Q: A lone tryptophan marks the turn between two helices at this site, on an RNA polymerase sigma-70 region 4 domain-containing protein from Mycobacteriaceae.

The target sequence is: MGRMRVAEAMAGLPEAHRAVLNRAYYLGWTTGKIAEDLGIAEVTVKSRLHDALHRLKLTLAATGCDTAPGT

The starting antibody Fv is: VH: EVQLVQSGAEVKKPGESLKISCKGSGYTFTYYLVGWVRQMPGKGLEWMGYIFAFDSLIRYSEKFKVQVTISADKSISTAYLQWSSLKASDTAMYYCARYGGGFGDLNRMDVWGQGTLVTVSS VL: DIVMTQTPLSLSVTPGQPASISCRSSQSLLDDNGNNALHWYLQKPGQSPQLLIYEASNRASGVPDRFSGSGSGTDFTLKISRVEAEDVGVYYCMQSKHIPYTFGQGTKVEIK

Here is the predicted structure of the unmutated complex.
């Protein structure tokens, strides 16, 4: 039974997807703020975030993900 | 505990290069912004810029954009502030600080390094 | 750039008496959720700045309840209900709404 932490699954994403997802997840930035800081259109940020979350969901489903580590 | 430990005080001459460091511990370094703040003798605080060590996103205050280089080495959890050619006007205390405790626009400098005094004189 | 203006720039306070520091920003610091991107720092003599109040009104961990923050948008106030000797130093407001992040000029608090 494979267990994979969310952080490891995120590391497997393409760079463009990680750039958007990590800003949203770790920094709590809005799609507008991410777009402004990366110099890309907000629709592109939303598309990349949506695709990144979809890819992450597929990766976690394939490996079986248990409880995230405590803080 | 979360700590930022900076390199020691520097005494330099105009025209020399310098790279000072800020080492983070007690947290995952790549999940947080690290910023640099200047305090000239007897003056207030000035934000210089920050780095997101995860992918080396760097933002500068326009005032400092061509004066310094911000960088990081995430393998040793260390941020850097660097000058290629120091000026007497660079004499100041330099602080690093982690942005944490909030999200988006509410993210703020919650943990500070002890400071690095840089003195540039003939 | 958002200009942060503190008043007064210096306070001399009798121990046990209240102190009040004003901070005004040239633009609103409200985010989309109604939170203020305004924070207060204390720099004690010879020390690094330390976070005192975050988001205008929330005390950071370990900060005594004699410190309180209030205000919204462009006008903010830090109050010390009873100044103690350990409260001496320079108080800064700081905005995190827009780069470049900016500090007020600082308010030096001294004991008479």
């Amino acid at each position: 039974m494979g267990r994979m932490r969310v952080a490891e699954a995120m590391a497997g994403l393409p760079e463009a997807h990680r750039a958007v997802l990590n800003r949203a997840y770790y920094l709590g930035w809005t799609t507008g703020k991410i777009a402004e800081d990366l110099g890309i259109a907000e629709v592109t940020v939303k598309s990349r975030l949506h695709d990144a979350l979809h890819r992450l969901k597929l990766t976690l489903a394939a490996t079986g993900c248990d409880t995230a580590p405590g803080t | 505990e979360v700590q930022l430990v900076q390199s020691g005080a520097e005494v330099k001459k105009p025209g020399e290069s310098l790279k000072i460091s800020c080492k983070g511990s007690g947290y995952t370094f790549t999940y947080y912004l690290v910023g640099w703040v200047r305090q000239m003798p007897g003056k207030g605080l000035e934000w210089m810029g920050y780095i997101f060590a995860f992918d080396s996103l760097i933002r500068y205050s326009e005032k400092f954009k061509v004066q310094v280089t911000i960088s990081a080495d995430k393998s040793i959890s260390t941020a850097y502030l660097q000058w290629s050619s120091l000026k007497a006007s660079d004499t100041a205390m330099y602080y690093c600080a982690r942005y944490g405790g909030g999200f988006g626009d509410l993210n703020r400098m919650d943990v500070w390094g002890q400071g690095t005094l840089v003195t540039v004189s003939s | 750039d958002i200009v942060m203006t503190q008043t007064p720039l210096s306070l001399s306070v009798t121990p046990g008496q209240p102190a009040s520091i004003s901070c005004r920003s040239s633009q609103s610091l409200l985010d989309d959720n109604g939170n203020n991107a305004l924070h207060w720092y204390l720099q004690k003599p010879g020390q690094s700045p330390q976070l005192l109040i975050y988001e205008a009104s929330n005390r950071a961990s370990g900060v005594p309840d004699r410190f309180s923050g209030s205000g919204s948008g462009t006008d903010f106030t830090l109050k010390i209900s009873r100044v103690e000797a350990e409260d001496v130093g320079v108080y800064y407001c700081m905005q995190s709404k827009h780069i470049p992040y900016t500090f007020g000029q600082g308010t030096k608090v001294e004991i008479k």

How do they meet, and how are substitutions judged?

A: All structures are computed, and each effect is read from a model's assessment of the interface, with nothing measured in a lab. Numbering runs sequentially along the heavy chain (HC) and light chain (LC).

HC Y31, L33, F52, F54 and F103 cover a stretch from target R18 to G28. Around them, HC D55, R59 and D105 form salt bridges with target R23, D37 and K33, respectively. Each trial is compared with the working design, the best so far.

Q: What does HC G104N do in CDR-H3?

A: The modelled interaction gets weaker. The glycine makes backbone hydrogen bonds with target L27 and G28, while the asparagine variant has no reliable pose. Such a close approach may leave little room for a side chain.

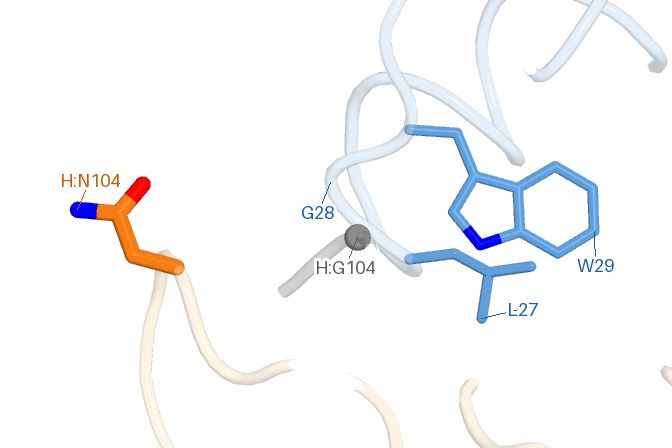
HC G104N laid onto the earlier pose, with the old residue gray, the new one orange, and target L27, G28 and W29 blue. Throughout, dashed lines are the polar contacts of just the one model drawn; the text counts only contacts that most of the models share.

Q: And HC G104Y?

A: It is also predicted to impair binding, and the model cannot place it confidently. With both a small amide and a large ring disfavored, the backbone pairing probably depends on glycine's size or flexibility.

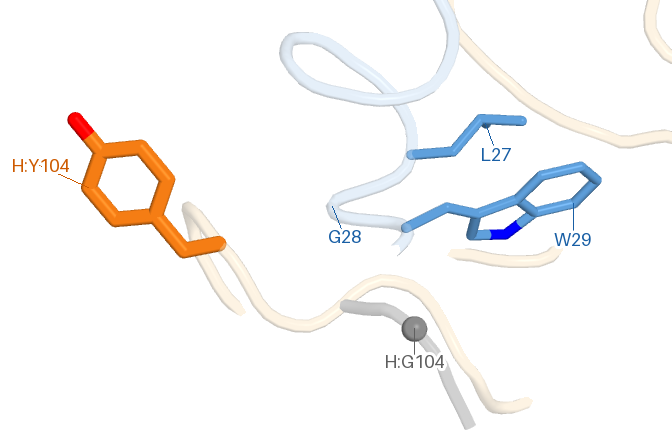
HC G104Y overlaid on the earlier pose, beside target L27, G28 and W29.

Q: How does HC F52I fare in CDR-H2?

A: It brings a predicted loss. The phenylalanine lies against target N22, R23 and L27, whereas the isoleucine's contacts are uncertain. A shorter, branched side chain may not span that surface.

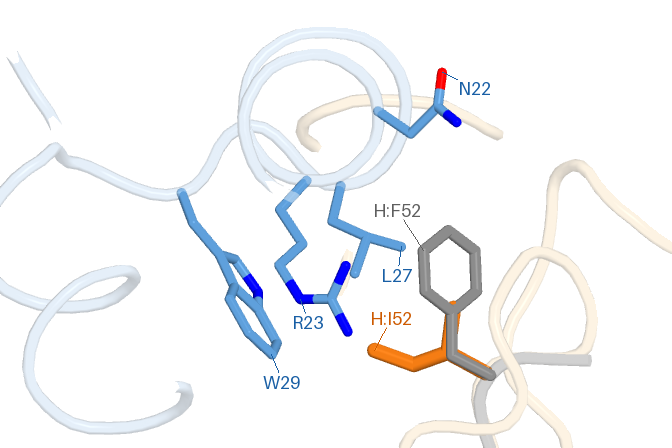
HC F52I on the earlier pose, with target N22, R23, L27 and W29.

Q: What about HC L33W in CDR-H1?

A: It is predicted to be deleterious. The leucine makes a hydrophobic contact with target L27, and no dependable arrangement emerges with tryptophan. The indole may be too bulky.

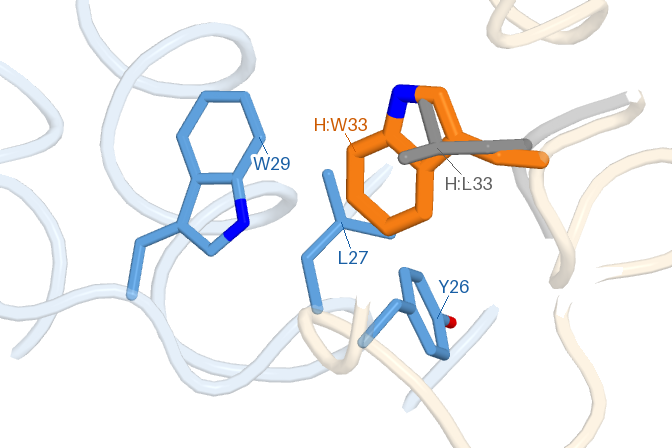
HC L33W superimposed on the earlier pose, near target Y26, L27 and W29.

Q: And HC L33F?

A: The modelled interaction again weakens. No trustworthy pose shows what replaces the leucine's contact with target L27, but both aromatic results suggest limited space. The start remains the working design.

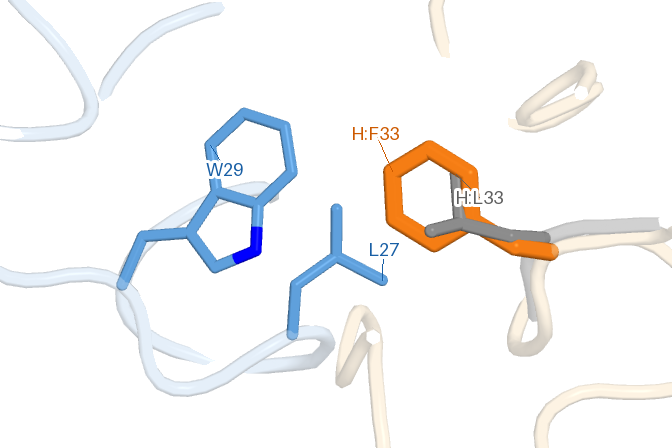
HC L33F laid onto the earlier pose, with target L27 and W29.

Q: What happens with HC F103G in CDR-H3?

A: It is predicted to be neutral. The ring rests on target Y26, L27 and G28, so its removal might be expected to matter. The variant's pose is uncertain, and the contacts do not explain this tolerance. Phenylalanine stays.

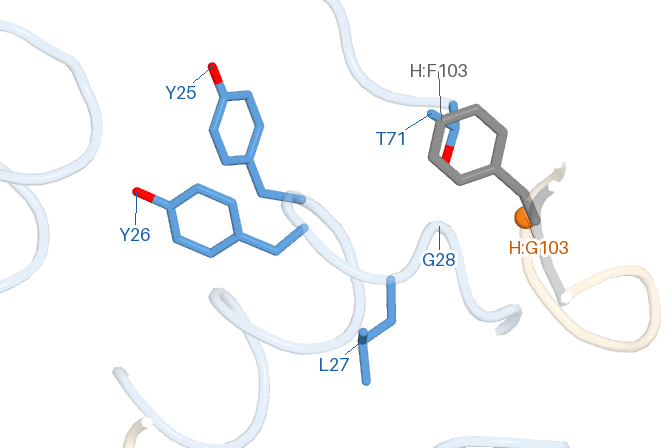
HC F103G with target Y25, Y26, L27, G28 and T71.

Q: And HC L106G, in the same loop?

A: This is a large predicted gain, and it becomes the working design. Neither residue holds a steady target contact in this comparison, but the pose shifts. HC Y50 now meets target W29, and HC F52 and F54 reach target Y26. In exchange, HC F52 leaves target R23, HC F54 leaves target R18, and HC F103 leaves target L27. Glycine may let the loop bend so that the antibody settles against the target's aromatic residues.

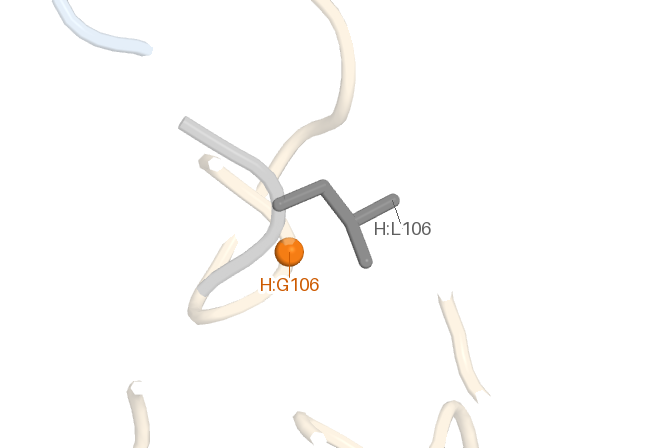
HC L106G, with no target residue close enough to draw.

Q: What does HC D55Q do in CDR-H2?

A: The modelled interaction gets much weaker. The aspartate hydrogen-bonds to target N22 and forms a salt bridge with target R23; the glutamine variant cannot be placed reliably. Glutamine is longer and uncharged, so losing that ion pair is a likely cause.

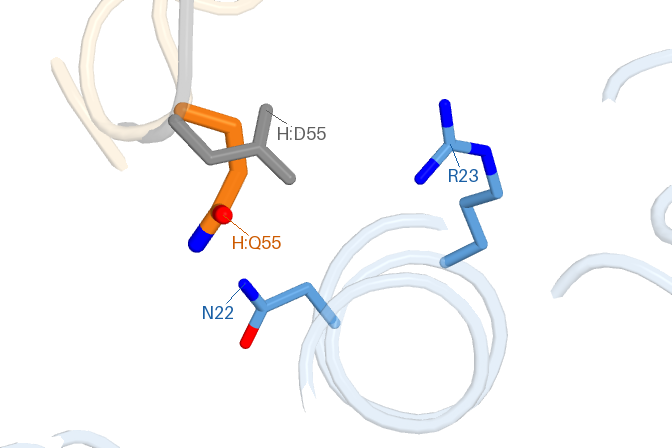
HC D55Q overlaid on the earlier pose, beside target N22 and R23.

Q: How about LC D31E in CDR-L1?

A: It is predicted to improve binding and is carried forward. The aspartate has no persistent target contact, while the longer glutamate just grazes target K33. Elsewhere, HC F103 gains packing against target R3, Y25 and Y26. The hydrogen bonds from HC G104 to target G28 and LC K97 to target K33 disappear, as does the contact of LC D32 with target T30. Bringing an acid nearer the lysine may help, though so faint a contact is an incomplete explanation.

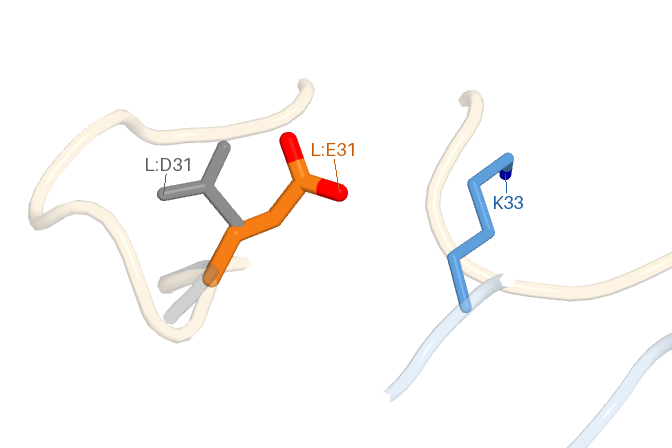
LC D31E with target K33.

Q: What comes of HC L57T in CDR-H2?

A: Predicted binding is essentially unchanged, so leucine stays. Its packing against target R23 gives way to a threonine hydrogen bond with the same residue. HC N107 gains a hydrogen bond to target W29, while HC F54 loses contact with target A7. These exchanges may roughly cancel.

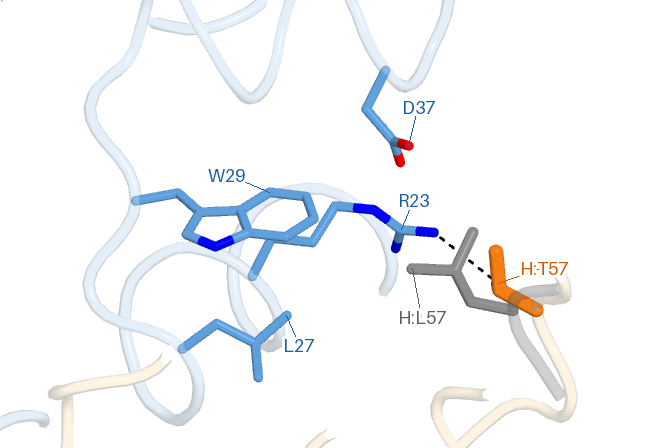
HC L57T with target R23, L27, W29 and D37.

Q: And HC F54L, nearby?

A: The modelled interaction gets stronger, and the substitution joins the working design. Phenylalanine touches target A7, N22 and Y26; leucine keeps only Y26. HC Y31 also loses contact with target R3. However, HC D55 now packs against target N22, HC L57 reaches target W29, and LC K97 recovers its backbone hydrogen bond to target K33. The smaller side chain may let its neighbors sit closer.

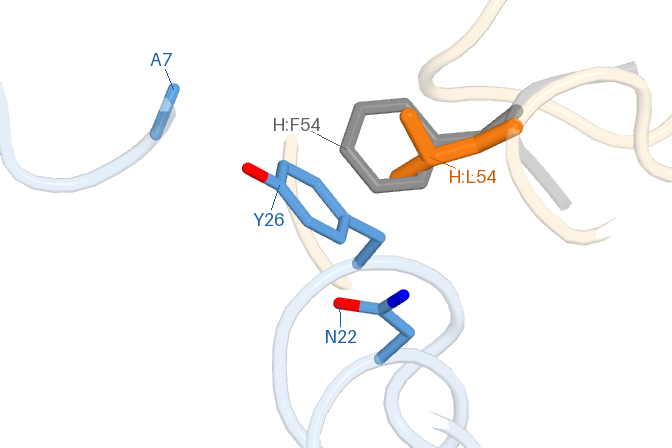
HC F54L with target A7, N22 and Y26.

Q: What does the same exchange do as HC F52L?

A: It causes a large predicted loss. The ring spans target N22, Y26 and L27, but leucine reaches only L27. HC L57 also loses target W29, although HC G106 gains a backbone hydrogen bond to it. Together with the isoleucine trial, this suggests that the position needs a broad aromatic face.

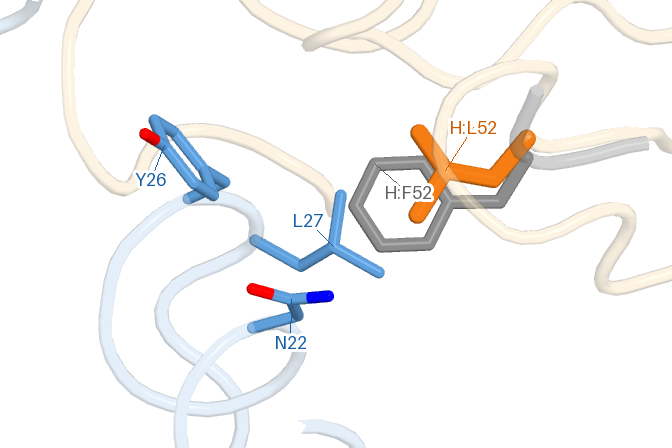
HC F52L with target N22, Y26 and L27.

Q: How does HC L33W fare in the current working design?

A: Here it is predicted to be strongly deleterious. Leucine still rests against target L27, and the tryptophan variant again lacks a credible pose. The intervening substitutions apparently open no room for a ring.

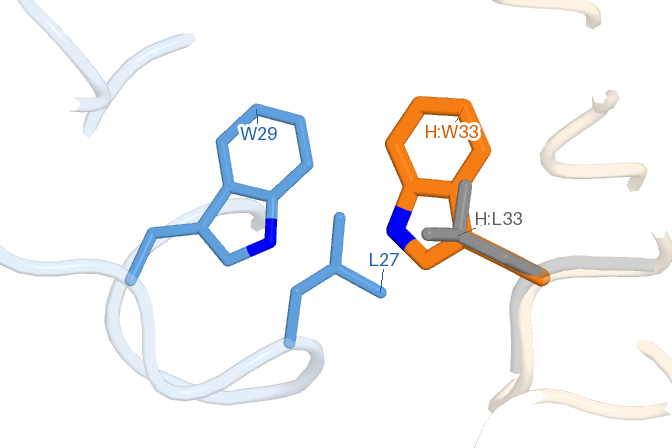
HC L33W on the preceding working design's pose, with target L27 and W29.

Q: What about HC D55L?

A: It is predicted to impair binding severely. Aspartate packs against and hydrogen-bonds to target N22 while pairing with target R23. The variant's placement is unresolved, but a leucine side chain can supply neither polar interaction. As with glutamine, the missing negative charge is a plausible reason.

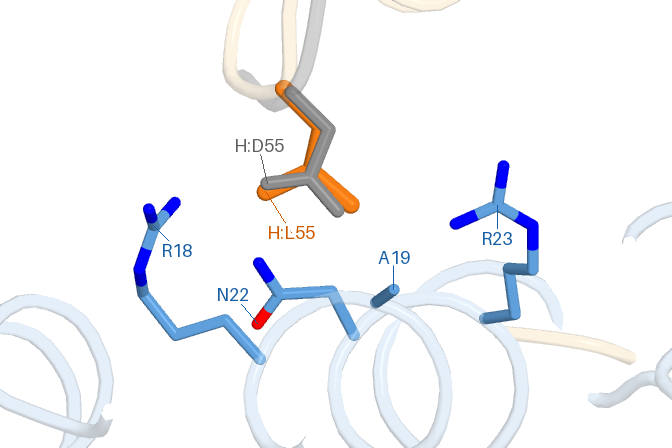
HC D55L laid onto the earlier pose, with target R18, A19, N22 and R23.

Q: And HC R59Y, further along CDR-H2?

A: The modelled interaction gets weaker. Arginine forms a salt bridge with target D37 and hydrogen-bonds to its backbone, whereas tyrosine only brushes it. The neighbors rearrange: HC Y50 trades target W29 for a hydrogen bond to target D37, HC F52 trades target Y26 for R23, HC L33 gains target W29, and HC D55 loses its hydrogen bond to target N22. Arginine's pairing seems to outweigh any repulsion from nearby target R23, and it stays.

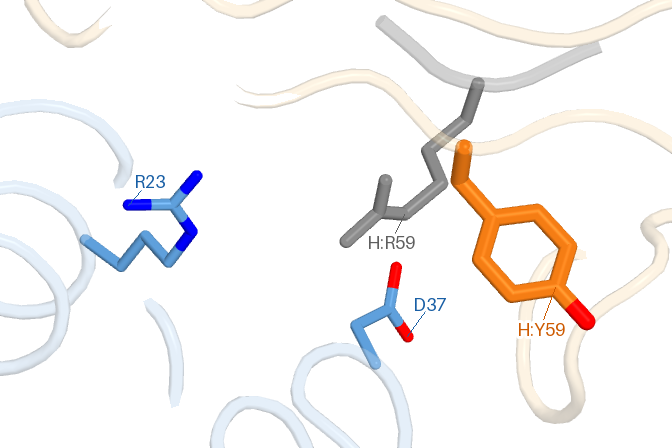
HC R59Y with target R23 and D37.

Q: Which design comes out best overall?

A: The one carrying HC F54L/L106G and LC D31E. It shows a large predicted gain over the start, with moderate confidence in the modelled interface.

Its sequence is: VH: EVQLVQSGAEVKKPGESLKISCKGSGYTFTYYLVGWVRQMPGKGLEWMGYIFALDSLIRYSEKFKVQVTISADKSISTAYLQWSSLKASDTAMYYCARYGGGFGDGNRMDVWGQGTLVTVSS VL: DIVMTQTPLSLSVTPGQPASISCRSSQSLLEDNGNNALHWYLQKPGQSPQLLIYEASNRASGVPDRFSGSGSGTDFTLKISRVEAEDVGVYYCMQSKHIPYTFGQGTKVEIK

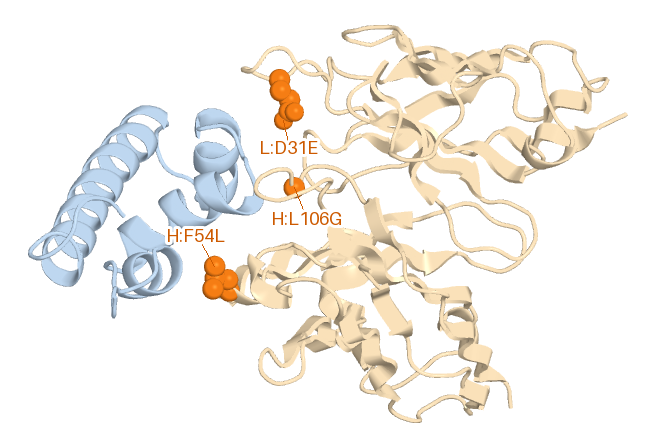
The whole final complex, with the target pale blue, the binder pale orange, and HC F54L/L106G and LC D31E as orange spheres.

Q: What does this target want from a binder?

A: The predictions favor a closely fitted hydrophobic center over target Y26, L27 and W29. That means phenylalanine at HC 52 and leucine at HC 33 and 54, with HC Y31 and Y50 alongside. They also favor glycine at HC 104 and 106, whose backbones bond to target Y26 and L27 in the final model.

Around that center, they favor complementary charges: HC D55 for target R23, HC R59 for target D37 and, more tentatively, LC E31 near target K33. CDR-L3 adds hydrogen bonds to target K33 and E36, though no trial alters that loop. HC 57 and 103 each tolerate the one substitution tried.

The changes to avoid, on these predictions, are aromatic bulk at HC 33, a side chain at HC 104, an aliphatic replacement at HC 52, and loss of the charge at HC 55 or 59.